Side-chain changes in a minibinder against a ricin B lectin domain-containing protein

The target was a ricin B lectin domain-containing protein from Archangiaceae, or possibly one domain of it: MMSRMLSVAVVAAMTTLGLSTSARAESTPLVITLKDSPQVVTLGGGPEGKEGAAVVLTPNKAQPGQGFWLKPVGKPEDKTFNIVSQANQLCVDVENGSREDGAAIIQKPCNGADCQVFRVSDRGADGHRELRNEFSGKCLVASPGKDSKLIQAACTGQDNQRFRISPPR

The starting design was a 79-residue minibinder: MKLSKEMKELLKEMADFPLKVLDDEEEKEEARKVRDNPEENVDTLDDLVEVMTFKKEDKEKFDELLKRYVKLNKKEAKQ

The site combined hydrophobic target residues, including Phe81 and Pro167, with the basic Arg123, Arg129, Arg164 and Arg169. The binder's third helix faced these arginines with Asp43, Asp46, Asp47 and Glu50, while its fourth lay along target loop residues Glu26 to Thr28 and Pro167 to Arg169. Every structure and binding effect described here was computed, not measured. Each trial mutated the best binder so far, called the current lead.

In the first trial, p.Asp46Phe was expected to weaken binding. The aspartate had formed salt bridges with target Arg164 and Arg169, whereas phenylalanine rested against Pro167 in a shifted pose. The new hydrophobic contact apparently did not repay the lost charge pairs.

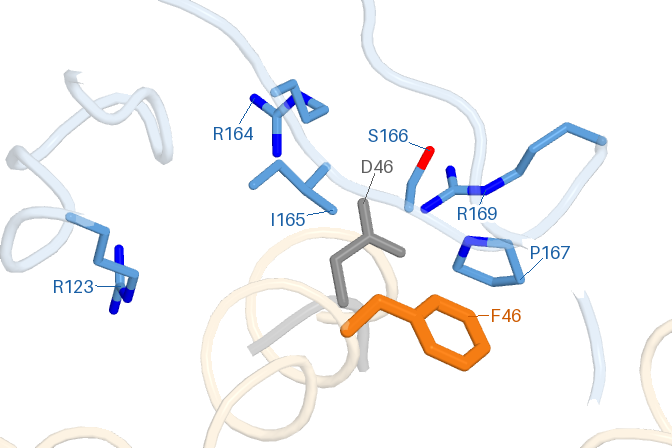
Binder p.Asp46Phe, with the old side chain gray, the new one orange, and target residues including Arg164, Pro167 and Arg169 blue. In every panel, a dashed line is a polar contact in that particular model; a bond that most other predictions lack is treated as absent in the text.

With p.Asp63Gln, in the fourth helix, predicted engagement was impaired. Aspartate had touched target Ser27 and hydrogen-bonded to both the backbone and side chain of Thr28. The longer, neutral glutamine kept only the backbone bond, and binder Lys67 lost its bond to the backbone of target Glu26.

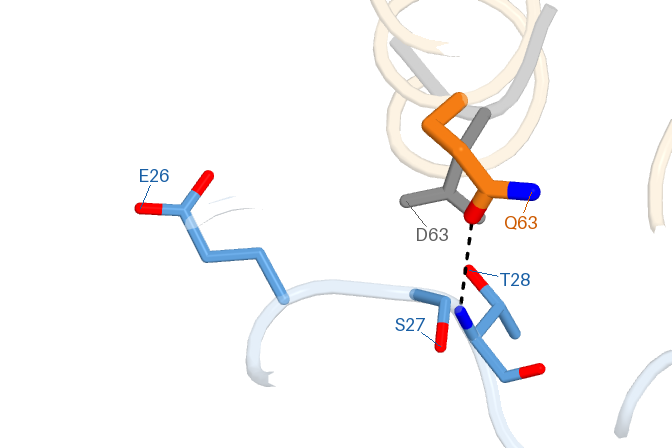
Binder p.Asp63Gln with target Glu26, Ser27 and Thr28.

All told, the p.Tyr69Leu variant bound far more weakly in the prediction. This fourth-helix tyrosine had lain against target Pro167 and hydrogen-bonded to Arg169. Leucine offered neither ring nor hydroxyl, and the binder could no longer be placed reliably.

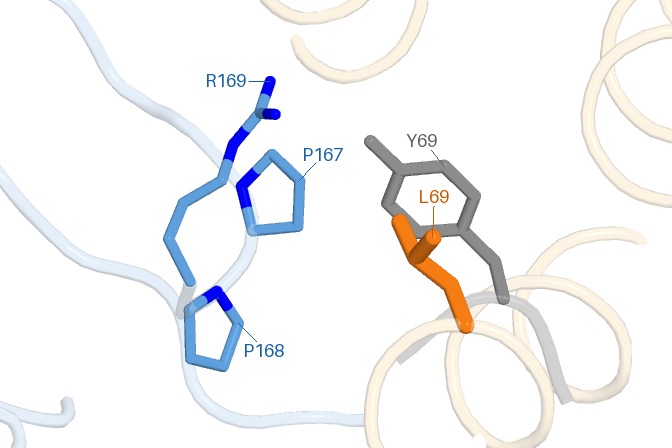
Binder p.Tyr69Leu with target Pro167, Pro168 and Arg169.

Combining p.Asp63Asn with p.Tyr69Leu was expected to weaken binding greatly, and no dependable arrangement emerged. Since the leucine alone had done as much, the effect of removing the charge beside target Thr28 remained unknown.

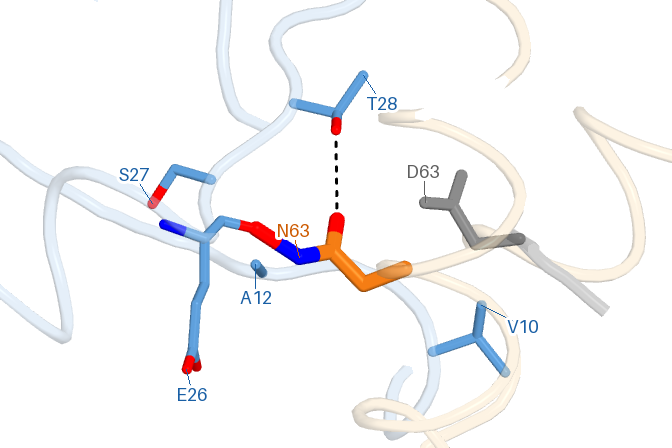
Binder p.Asp63Asn with target residues including Ser27 and Thr28.

When the binder took on p.Pro18Phe and p.Tyr69Leu, modelled engagement was severely impaired and its placement uncertain. Pro18, in the first helix, had made no lasting target contact, and replacing it did not offset the missing tyrosine.

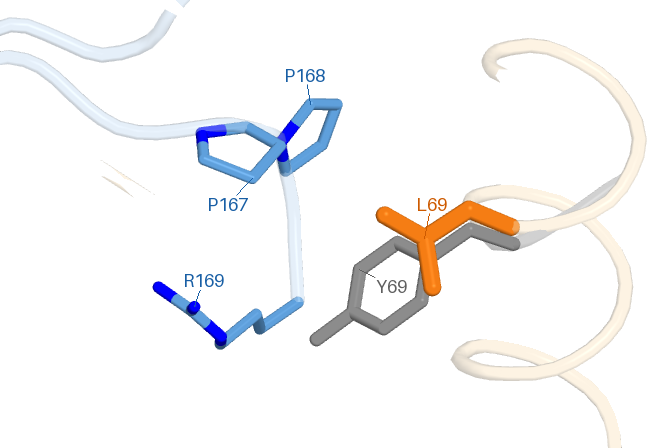
Binder p.Tyr69Leu, overlaid on the earlier pose, with target Pro167, Pro168 and Arg169.

The p.Asp47Pro variant was computed to bind more weakly. Salt bridges to target Arg123 and Arg129 gave way to contacts with Leu30, Ser166 and Pro167 as the binder shifted, and binder Asp43 lost its bridge to target Arg164. Both the lost charge and proline's tendency to distort helices may have contributed.

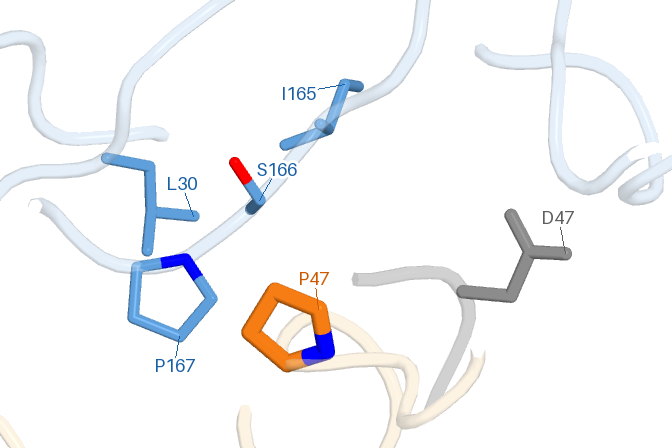
Binder p.Asp47Pro, with the old binder overlaid on the new pose, beside target Leu30, Ser166 and Pro167.

The mutation p.Asp43Glu was expected to leave binding about as it was. Aspartate had held target Arg164 through a salt bridge and a backbone hydrogen bond; the longer glutamate only grazed it. Binder Asp47 switched its bridge from target Arg129 to Arg164, perhaps compensating. The starting design remained the current lead.

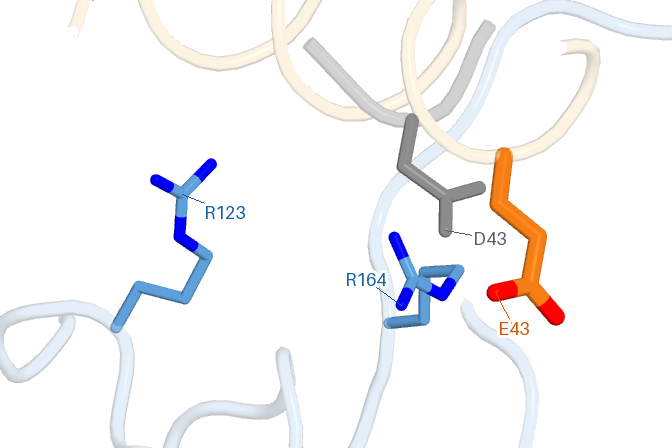
Binder p.Asp43Glu with target Arg123 and Arg164.

With p.Asp47Tyr, predicted engagement was greatly enhanced. Tyrosine gave up both salt bridges but stayed against target Arg123, whose flat guanidinium group is a common partner for aromatic rings. Binder Val49, Glu50 and Thr53 gained contacts with target Leu30, Val120 and Leu70, respectively, suggesting that the third helix sat better on the hydrophobic strands. This variant became the current lead.

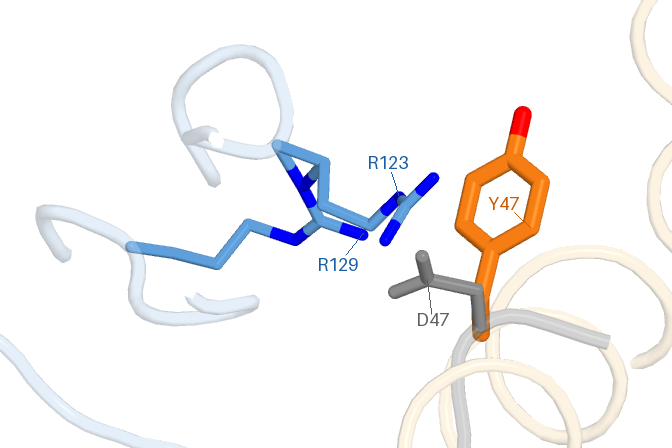
Binder p.Asp47Tyr with target Arg123 and Arg129.

The variant carrying p.Glu50Phe and p.Lys75Ala bound far more weakly in the model. Phenylalanine lost the salt bridge to target Arg129 and met Leu30, Leu70, Phe81 and Ile165, but in a different pose. Binder position 75 had no stable contact before or after. The ring may have been too bulky for the earlier arrangement, although neither mutation was tried alone.

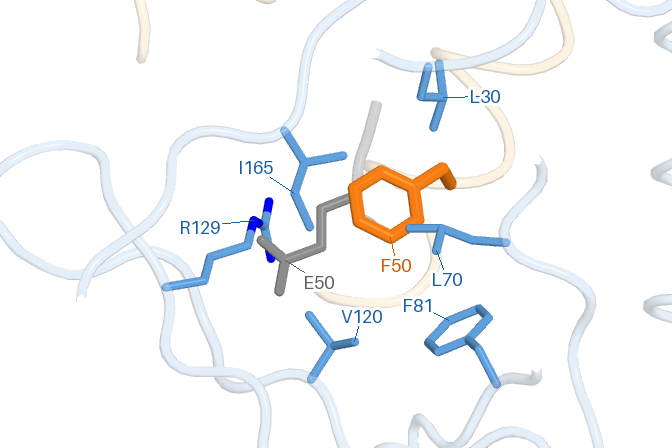
Binder p.Glu50Phe with target residues including Leu30, Phe81, Arg129 and Ile165.

The fourth-helix mutation p.Asn73Asp was expected to weaken binding greatly. Asparagine had only brushed target Arg169, and aspartate brushed Pro168 and Arg169 without forming a salt bridge. Elsewhere, binder Glu30 lost a bridge to target Arg123, binder Thr53 left target Pro72, and binder Glu50 exchanged packing against target Val120 for Arg129 and Ile165. The local contacts did not explain so large a penalty.

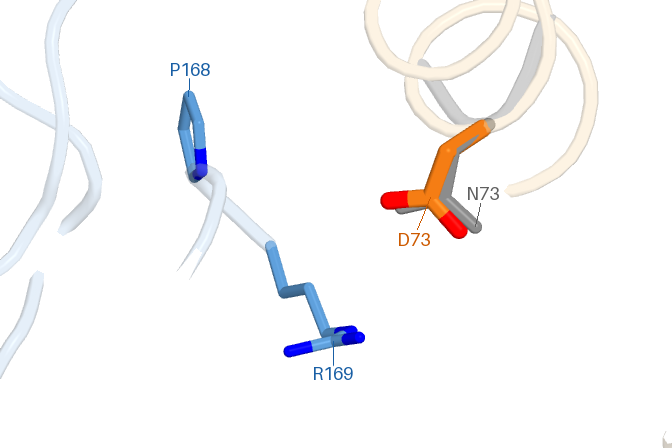
Binder p.Asn73Asp, with the old binder overlaid on the new pose, beside target Pro168 and Arg169.

When the binder took on p.Leu66Ser, computed engagement was severely impaired, with no trustworthy bound position. Leucine had nestled against target Thr28 and Pro167, linking both loops to the fourth helix. Small, polar serine presumably could not fill that space.

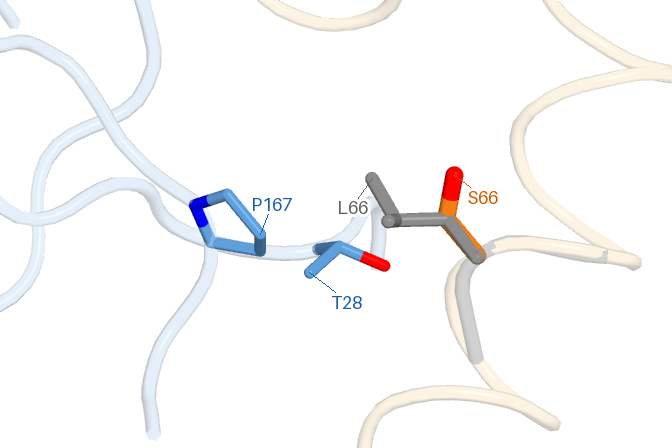
Binder p.Leu66Ser, overlaid on the earlier pose, with target Thr28 and Pro167.

All told, the p.Tyr47Ile variant was predicted to bind far more weakly and could not be positioned with confidence. Hydrophobicity alone therefore seemed insufficient beside target Arg123, where branched isoleucine lacked the reach and flat face of tyrosine.

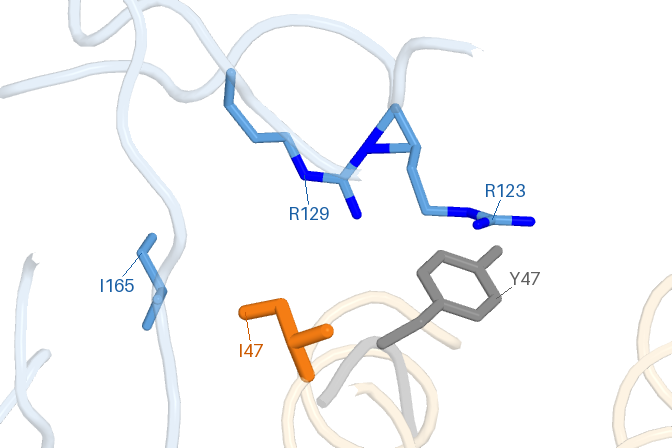
Binder p.Tyr47Ile, overlaid on the earlier pose, with target Arg123, Arg129 and Ile165.

Together, p.Glu27Asp and p.Glu50Val were expected to improve binding. Position 27, in the binder's second helix, lost a faint contact with target Lys79. Valine replaced the salt bridge to target Arg129 with packing against that residue and Ile165, while binder Phe54 reached target Val120. A compact hydrophobic side chain plausibly suited these strands, but the credit could not be divided. Both mutations entered the current lead.

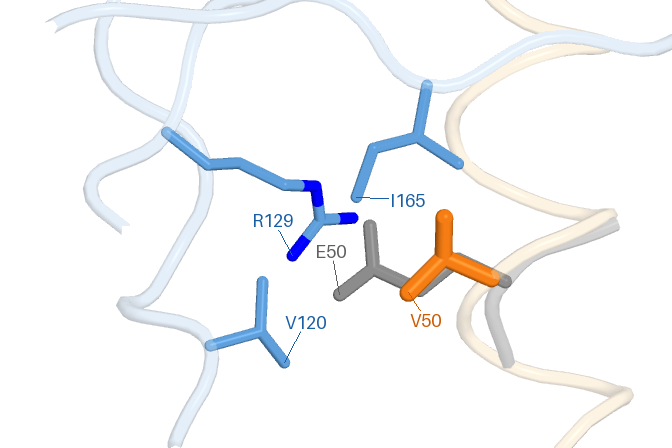
Binder p.Glu50Val with target Val120, Arg129 and Ile165.

When this new lead took on p.Asn73Asp, predicted engagement was again severely impaired. Aspartate merely skimmed target Pro168 and Arg169, and this time no contacts changed elsewhere, leaving the penalty unexplained.

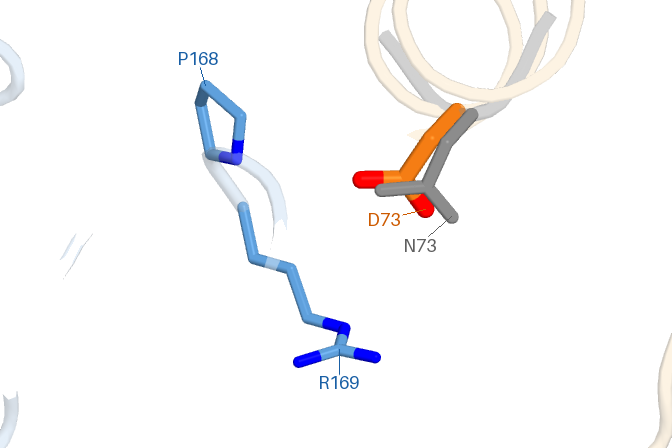
Binder p.Asn73Asp with target Pro168 and Arg169.

The p.Phe54Asp variant bound far more weakly in the model, which yielded no reliable complex. The third-helix phenylalanine had sat among target Pro72, Lys79, Phe81 and Val120. A short carboxylate probably left this largely nonpolar patch unfilled and would have been costly to withdraw from water.

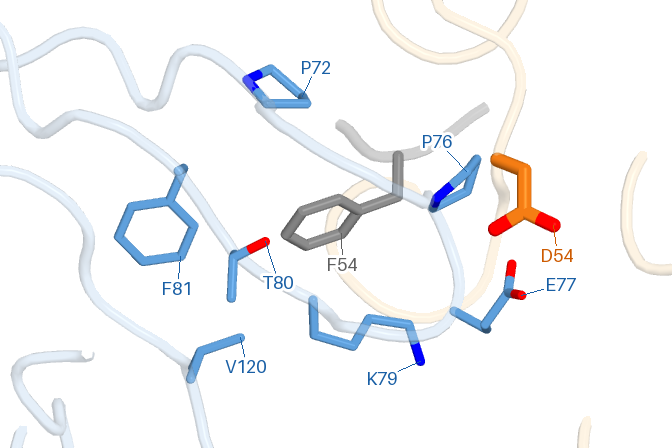
Binder p.Phe54Asp, overlaid on the earlier pose, with target residues including Pro72, Lys79, Phe81 and Val120.

The second-helix mutation p.Glu30Asp was expected to improve binding. The shorter acid kept the salt bridge to target Arg123, and binder Tyr47 gained contact with target Gly127. A closer fit may have outweighed the approach of binder Lys33 to the similarly charged target Arg123. The mutation was retained.

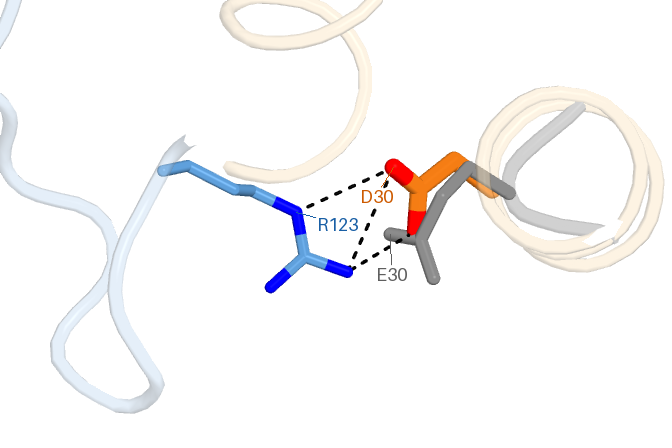
Binder p.Glu30Asp with target Arg123.

The best design overall carried p.Glu27Asp, p.Glu30Asp, p.Asp47Tyr and p.Glu50Val. Its interface was modelled with confidence, and its predicted binding far exceeded that of the start. Its sequence was: MKLSKEMKELLKEMADFPLKVLDDEEDKEDARKVRDNPEENVDTLDYLVVVMTFKKEDKEKFDELLKRYVKLNKKEAKQ

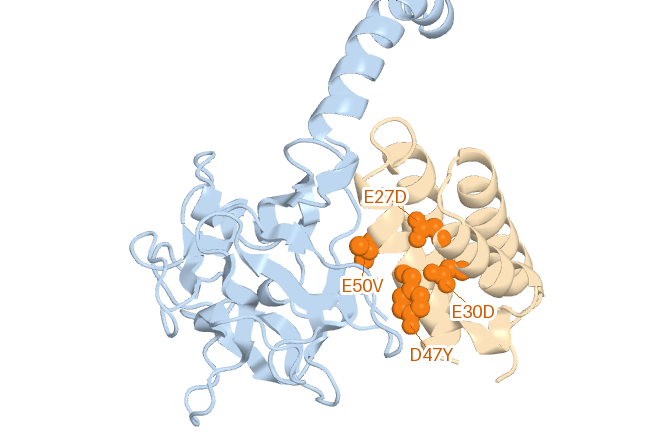
The final complex, with the target pale blue, the binder pale orange and the changed side chains as orange spheres.

Against this target, the predictions favored a third helix that combined packing with selected charge pairs. They preferred tyrosine at binder position 47 against target Arg123, phenylalanine at 54 beside target Phe81 and, on the evidence of a paired change, valine at 50 near target Ile165. Aspartate was favored at binder position 46, facing target Arg164 and Arg169, and at 30, facing Arg123. Along the target's loops, the fourth helix did best with Asp63 for hydrogen bonding, Leu66 for nonpolar packing and Tyr69 for both.

The predictions disfavored proline or isoleucine at binder position 47, aspartate at 54 or 73, phenylalanine at 46 and possibly 50, glutamine at 63, serine at 66 and leucine at 69. Although the site was rich in arginine, they favored acids only at particular positions, with well-fitted aromatic and aliphatic side chains between them.